# Mutating a minibinder against a DUF4760 domain-containing protein

The target was a DUF4760 domain-containing protein from Cyanophyceae. Its binding site was mostly helical, with aliphatic and aromatic side chains lying among charged and polar ones.

Target sequence: MNWLETTAQLSQIAGVVSVIFAALSIRSNTRLSKRQWNVDTYNLYSERHQKAVENFPNNAFYNRFDDSQLPPRSPELTAAVRRYLFVIQSVDYLAYQKYLDASIWNVWRKDMQRTLRCQLIYREWPDLKQDFIEFESFTQFVEQSFQNAEKGDSNTDSP

Starting binder, 83 residues: DDFREELKSKDDIFDRAFFLFKELNKADKNNDKEGLKEALDAVADVLSDHYDSDFVDKAVSSVDYDDIDDMVLAAAAFIFLLL

This is the structural model for those sequences.
């Protein structure tokens, strides 16, 4: 038996295993595989989220009630918001299909709701909603986040 | 066929990934194993532009095509790698 050929075959299999292991760890249902999947999913989401929002203008997150301080609409800004919405939609899909632990999803859902409350997302959503219409759970989640922002932010009178 | 042509018409990687997510969702809702296989194969083709194609082919070949949940999870994870 040629050990060099066997070693080369094992190296190719190891490459395949590394990608699939991260993706299918929940399916194996072992405690280690499930923890690794949660860590890998958290890290991937965090990176994609940070990358998506880095294209948002700084004042997008400041003006919860007044869109007069938002930059003008532009194709580039609308595309950045669409990319952000796709990132959070992909995580919502995994949660809706029960591939995420409910306790992890609860934490992320609250974080996403905070970001969705910014006025930029609210302004851009009517034109972008049609792209996501097939994902009813996601569109309801986005619109519920808007309703909570309007109620919570409109009653910010000082004591 | 029309599916592949529409996929090729998208020049942005996010648009391609989003289209694939829509097709994955449609096939999953309908328990359409052939549609899931087609979606998974299409995601693998797009991944081959960013990863070694032999690696991607081996990843796809390890998926259990008789298990709907396995195909859905694999396709979704592959789409995550595109984003």
């Amino acid at each position: 038996m040629n050990w060099l050929e066997t070693t080369a075959q094992l190296s190719q299999i190891a490459g395949v295993v590394s990608v699939i292991f991260a993706a299918l760890s929940i399916r194996s249902n072992t405690r280690l595989s499930k923890r690794q999947w949660n860590v890998d999913t958290y890290n991937l989401y965090s990176e994609r989220h940070q990358k998506a929002v880095e294209n948002f203008p700084n004042n997008a997150f400041y003006n919860r009630f007044d869109d007069s301080q938002l930059p003008p609409r532009s194709p580039e800004l609308t595309a950045a918001v669409r990319r952000y919405l796709f990132v959070i939609q992909s995580v919502d899909y995994l949660a809706y299909q029960k591939y995420l632990d409910a306790s992890i999803w609860n934490v992320w859902r609250k974080d996403m709701q905070r970001t969705l409350r910014c006025q930029l997302i609210y302004r851009e959503w009517p034109d972008l909603k049609q792209d996501f219409i097939e994902f009813e759970s996601f569109t309801q989640f986005v619109e519920q986040s808007f309703q909570n922002a309007e109620k919570g932010d409109s009653n910010t009178d000082s004591p | 066929d029309d599916f592949r042509e529409e996929l090729k018409s998208k020049d942005d990687i996010f648009d391609r990934a989003f289209f694939l997510f829509k097709e994955l969702n449609k096939a999953d809702k309908n328990n359409d194993k052939e549609g899931l296989k087609e979606a998974l194969d299409a995601v693998a083709d797009v991944l081959s532009d960013h990863y070694d194609s032999d690696f991607v082919d081996k990843a796809v070949s390890s998926v259990d095509y008789d298990d709907i949940d396995d195909m859905v999870l694999a396709a979704a994870a592959f789409i995550f790698l595109l984003l």

At the start, binder helix 2 lay against target Phe86, Tyr93 and Phe135, while helix 5 reached target residues including Ile20, Trp37, Leu44 and Tyr99. All structures and outcomes here were computed, not measured by experiment. Each trial mutated the best binder so far, called the parent sequence, and was compared with it.

## Trial 1: Phe80Ser

The Phe80Ser variant was predicted to bind the target worse. In helix 5, Phe80 had rested against target Leu44, Ser90 and Val91, with its backbone hydrogen-bonded to target Arg48. The variant could not be placed reliably, perhaps because a small polar side chain left this largely nonpolar patch unfilled. Phe80 was retained.

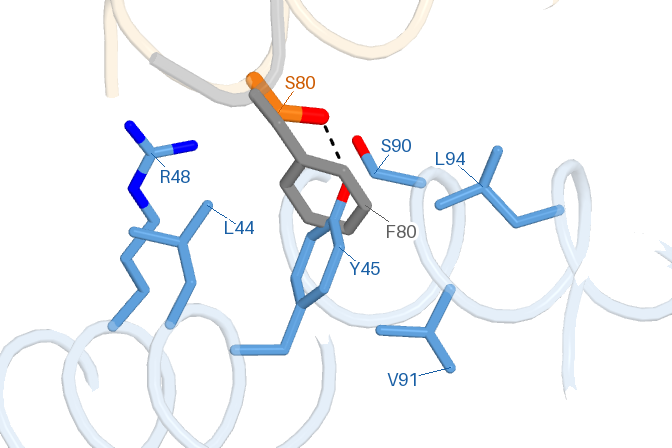
Phe80Ser, with the old side chain in gray, the new one in orange and target residues including Leu44, Ser90 and Val91 in blue. These views use one predicted model apiece and draw its polar contacts as dashes; the discussion ignores those that don't recur across predictions.

## Trial 2: Phe21Met

In the presence of Phe21Met, modelled binding appeared enhanced. Methionine at this helix 2 position touched the same target residues as phenylalanine: Phe86, Ser90, Tyr93 and Phe135. The contacts alone did not explain the gain, though a flexible hydrophobic chain may have fitted between the rings more easily. The mutation entered the parent sequence.

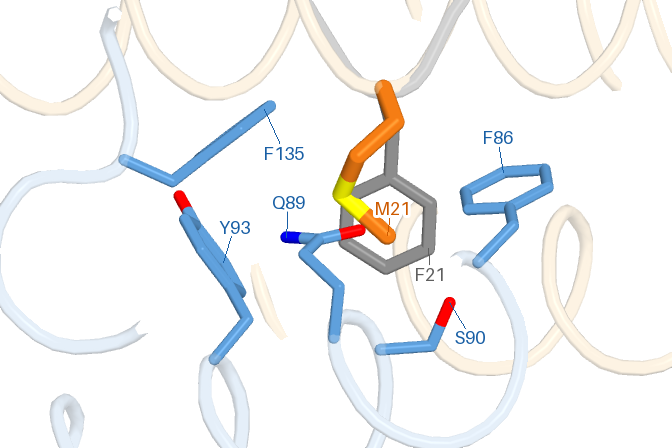
Phe21Met among target Phe86, Ser90, Tyr93 and Phe135.

## Trial 3: Ala17Lys

Adding Ala17Lys to the binder was expected to make binding much weaker. Ala17, in helix 2, had sat against target Phe86, and no dependable pose emerged with lysine. A long, charged chain probably could not occupy a nonpolar space suited to a methyl group. Alanine stayed.

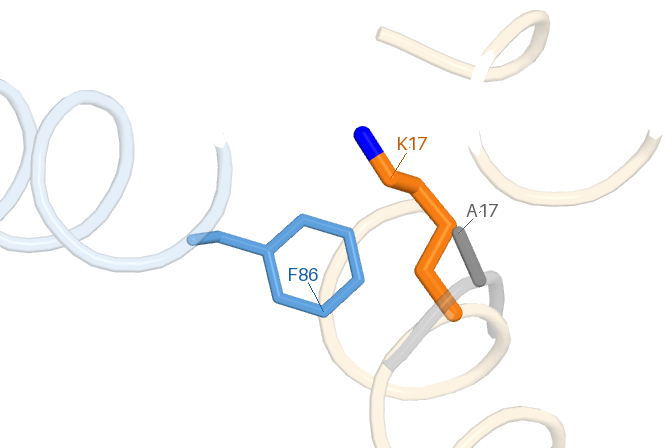
Ala17Lys beside target Phe86.

## Trial 4: Phe18Pro/Ala76Tyr

The Phe18Pro/Ala76Tyr variant was predicted to bind far worse. Phe18 in helix 2 had contacted target Phe86, Asp131, Phe132 and Phe135, whereas Ala76 in helix 5 had only grazed target Leu94. The variant's placement was uncertain. Proline could have disrupted the helix and its aromatic packing, and tyrosine could have caused crowding, but their effects were not separated. Neither was kept.

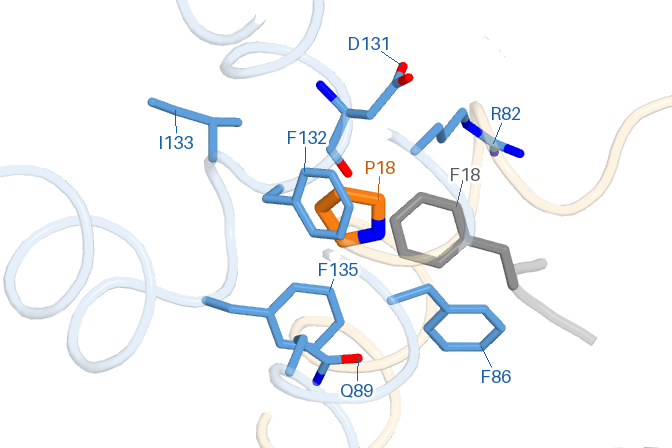
Phe18Pro overlaid on the parent's pose, near target Phe86, Asp131, Phe132 and Phe135.

## Trial 5: Ala74Leu

With Ala74Leu present, computed binding appeared stronger. Ala74 in helix 5 had made no lasting contact with the target, but leucine reached target Leu24, and binder Ala76 also settled against target Tyr93. The longer side chain plausibly buried hydrophobic surface that alanine could not reach. Ala74Leu joined Phe21Met in the parent sequence.

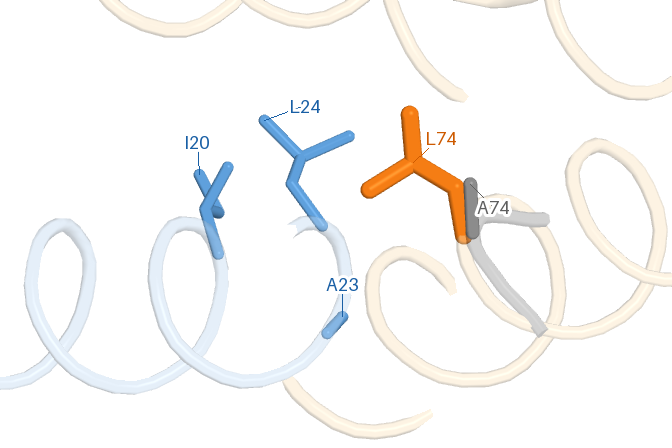
Ala74Leu facing target Ile20, Ala23 and Leu24.

## Trial 6: Ile79Thr

Introducing Ile79Thr was expected to weaken binding greatly. Ile79 in helix 5 had only brushed target Phe86, yet the threonine variant had no reliable bound arrangement. So light a contact hardly explained the loss; isoleucine may also have supported the binder's own hydrophobic packing. The mutation was dropped.

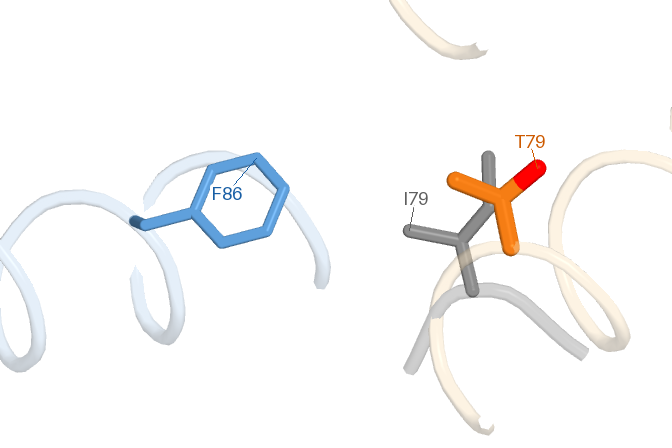
Ile79Thr next to target Phe86.

## Trial 7: Asp69Phe

The Asp69Phe variant was computed to bind much worse. Asp69 in helix 5 had formed a backbone hydrogen bond to target Tyr99, and the variant could not be positioned with confidence. A backbone bond does not itself require aspartate, so the cause was unclear, although a short acidic side chain may have stabilized the start of the helix. Asp69 remained.

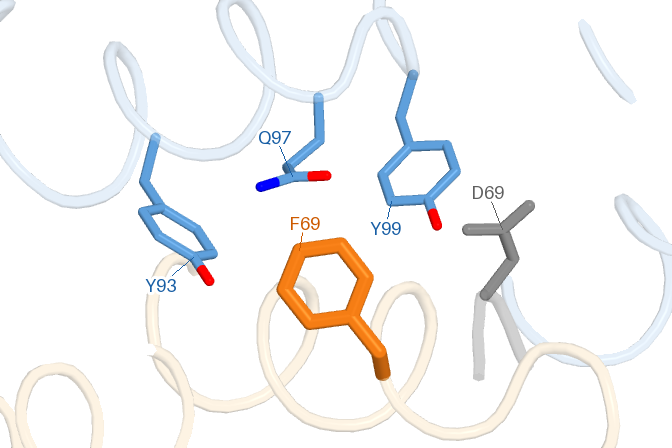
Asp69Phe superimposed on the parent's pose, with target Tyr93, Gln97 and Tyr99.

## Trial 8: Leu24Asn

In the presence of Leu24Asn, predicted binding appeared sharply diminished. Binder Leu24, in helix 2, had made only a glancing contact with target Tyr93 in the parent sequence, and asparagine left the pose unresolved. Being polar and a poor helix former, it may have unsettled the helix that presented other contacts. Leucine was kept.

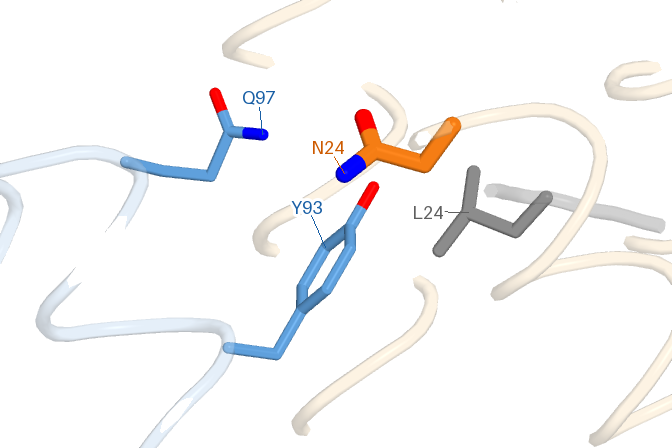
Leu24Asn laid onto the parent's pose, beside target Tyr93 and Gln97.

## Trial 9: Ala76Phe

Adding Ala76Phe was expected to make binding far weaker. The ring preserved alanine's contact with target Tyr93 and added target Leu94, while binder Ala59 met target Ile20. However, binder Ala77 lost target Trp37, and binder Leu81 lost target Ile20. The extra bulk probably shifted helix 5 out of place, a reading also consistent with the earlier tyrosine-containing variant. Ala76 stayed.

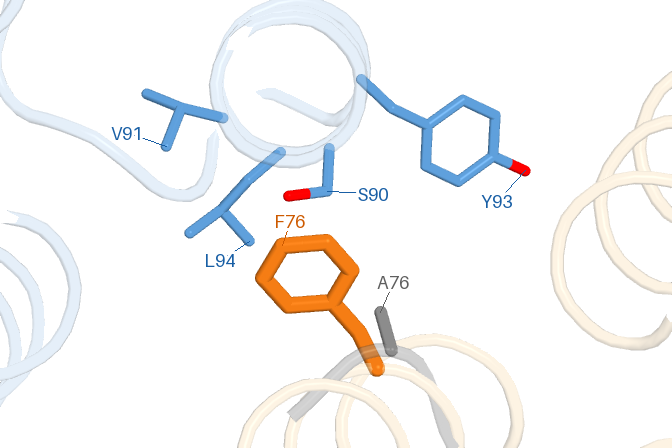
Ala76Phe with target Ser90, Val91, Tyr93 and Leu94.

## Trial 10: Phe18Leu/Asn25Gln

The Phe18Leu/Asn25Gln variant was predicted to bind worse. In helix 2, Leu18 still met target Phe86 and Asp131 but no longer Phe132 or Phe135, while Gln25 kept asparagine's contacts with target Tyr93 and Phe135. Among other shifts, binder Met21 lost target Phe135 and binder Lys29 lost its hydrogen bond to the target Glu134 backbone. Reduced aromatic packing was a likely cause, though neither mutation was tested alone. Both were discarded.

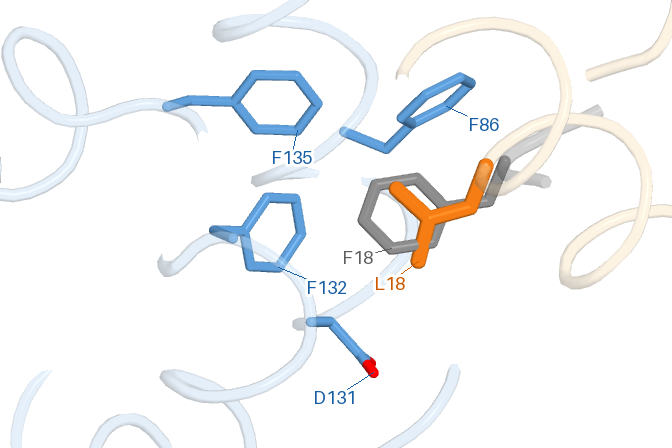
Phe18Leu among target Phe86, Asp131, Phe132 and Phe135.

## Trial 11: Lys22Leu

With Lys22Leu, modelled binding appeared diminished. Lys22 in helix 2 had donated a hydrogen bond to the target Asp131 backbone and formed a salt bridge with target Glu134. Leucine maintained the packing against target Glu134 and Phe135 but lost both polar interactions, suggesting that this target loop favored a polar partner. Lysine was retained.

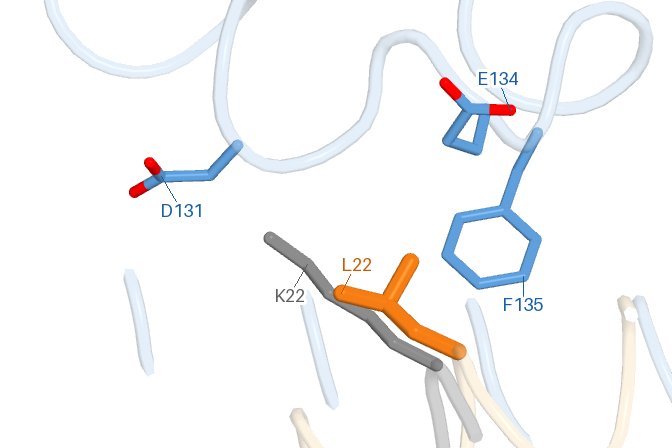
Lys22Leu beside target Asp131, Glu134 and Phe135.

## Trial 12: Lys22His

Adding Lys22His was expected to leave binding about the same. Histidine kept the hydrogen bond to the target Asp131 backbone and the contact with target Phe135, but not the salt bridge. Set beside the leucine result, this suggested that the hydrogen bond mattered more than the charge pair. The parent sequence was unchanged.

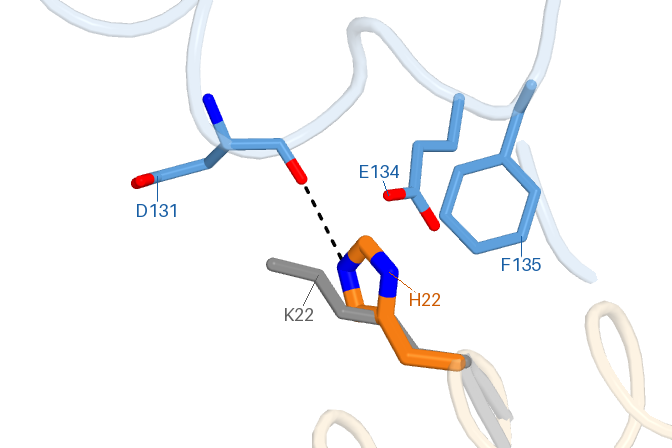
Lys22His near target Asp131, Glu134 and Phe135.

## Trial 13: Lys22His/Asp69Gln

The Lys22His/Asp69Gln variant was computed to bind worse. His22 hydrogen-bonded to target Glu134 as well as the target Asp131 backbone, and Gln69 preserved the backbone bond to target Tyr99. Since Lys22His alone had been roughly neutral, Asp69Gln was the likelier cause. The contacts did not show why, but glutamine, like phenylalanine before it, removed a short, negatively charged side chain. Neither mutation was carried forward.

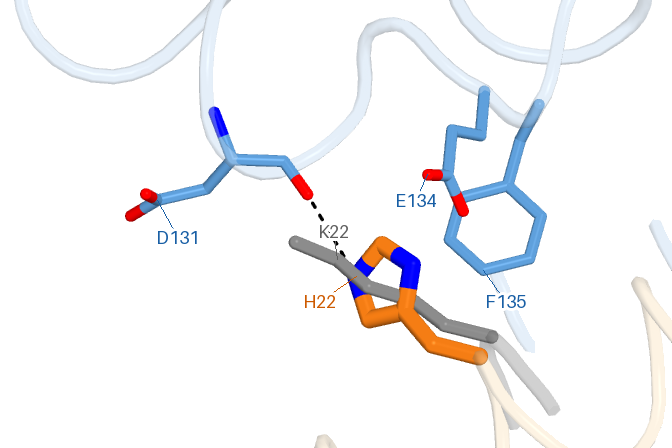
Lys22His in the double variant, with target Asp131, Glu134 and Phe135.

## Trial 14: Asp12Trp

In the presence of Asp12Trp, predicted binding appeared reduced. Neither residue at this loop position held a steady contact with the target. Binder Phe3 gained contacts with target Arg73, Ser74 and Pro75, but binder Lys22, Asp28 and Lys29 lost their hydrogen bonds to target Asp131, Tyr93 and Glu134, respectively. The effect seemed indirect, perhaps a shift of helix 2. Asp12 stayed.

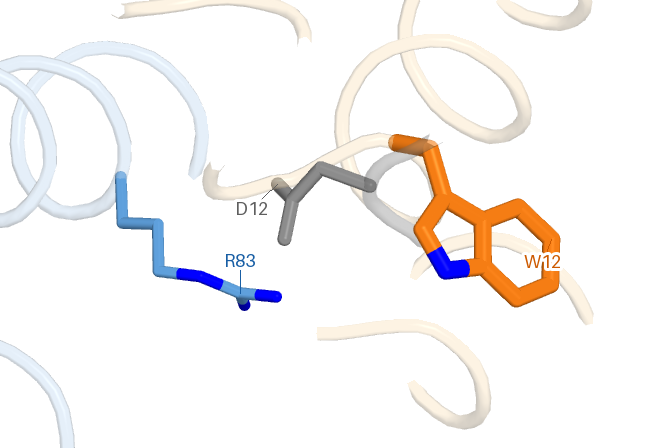
Asp12Trp shown with target Arg83.

## Trial 15: Asp28Lys/Phe80Met

Adding Asp28Lys/Phe80Met was expected to make binding much tighter. In helix 2, Asp28 had hydrogen-bonded to target Tyr93 and Gln97, whereas Lys28 simply lay against Gln97. In helix 5, Met80 kept target Leu44 and Ser90, gave up packing against target Tyr45, Arg48 and Val91, and gained target Leu94 and a backbone hydrogen bond to Arg48.

Elsewhere, binder Asp69 gained a hydrogen bond and packing with target Tyr99, and binder Asp70 packed against target Arg27, while losses included the salt bridge of binder Lys22. Flexible methionine may have let helix 5 seat better, but neither mutation was isolated, so the credit belonged to the pair. Both entered the parent sequence.

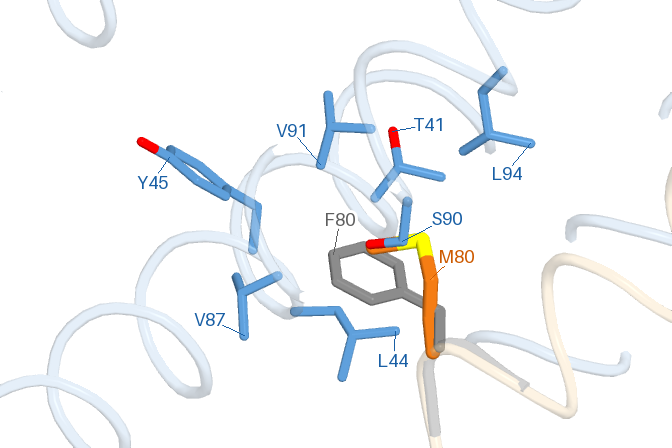
Phe80Met among target Leu44, Tyr45, Ser90, Val91 and Leu94.

## Trial 16: Ser62Pro

The Ser62Pro variant was predicted to bind worse. Ser62 in helix 4 had made a backbone hydrogen bond to target Arg27, whereas proline only skimmed target Leu24 and Arg27. Its rigid ring probably distorted the backbone geometry needed for that bond. Serine was kept.

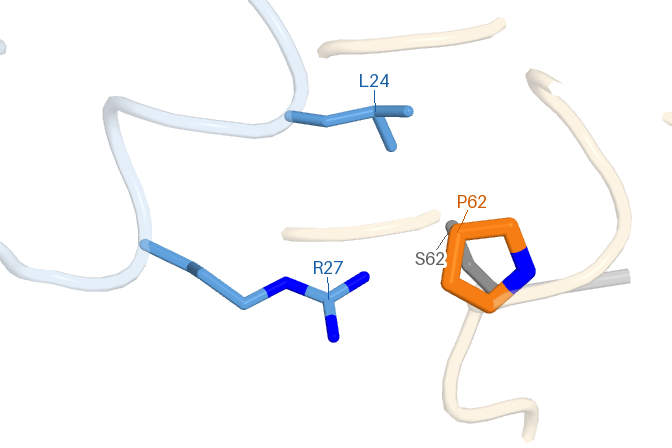
Ser62Pro beside target Leu24 and Arg27.

## The final design

The best design carried Phe21Met/Asp28Lys/Ala74Leu/Phe80Met. It was predicted to bind far better than the starting binder, and its interface was modelled with confidence.

Final sequence: DDFREELKSKDDIFDRAFFLMKELNKAKKNNDKEGLKEALDAVADVLSDHYDSDFVDKAVSSVDYDDIDDMVLLAAAFIMLLL

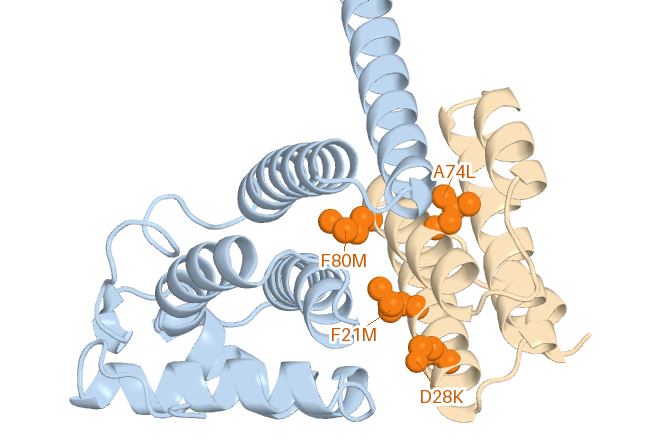
The final complex, with the target in pale blue, the binder in pale orange and the side chains that differ from the start as orange spheres.

## What this target wants from a binder

On binder helix 2, the predictions favored close hydrophobic packing against target Phe86, Tyr93 and Phe135, using a small Ala17, an aromatic Phe18 and a flexible Met21. Position 22 did best with a hydrogen-bond donor for the target Asp131 backbone, either lysine or histidine.

On helix 5, they favored Asp69 beside target Tyr99, a leucine at 74 to reach target Leu24, and a small residue at 76. Position 80 suited a sizeable nonpolar side chain, with the best result coming from methionine paired with Lys28. Binder Asp70 and Leu73, never mutated, contacted target Arg27 and Trp37, respectively, in both the starting and final designs.

The predictions disfavored bulk at binder positions 17 and 76, polar replacements at 24, 79 and 80, tryptophan at 12, and proline in the contacting helices. Lightly contacting residues were not necessarily free to change, and new contacts did not ensure better predicted binding when established ones were lost.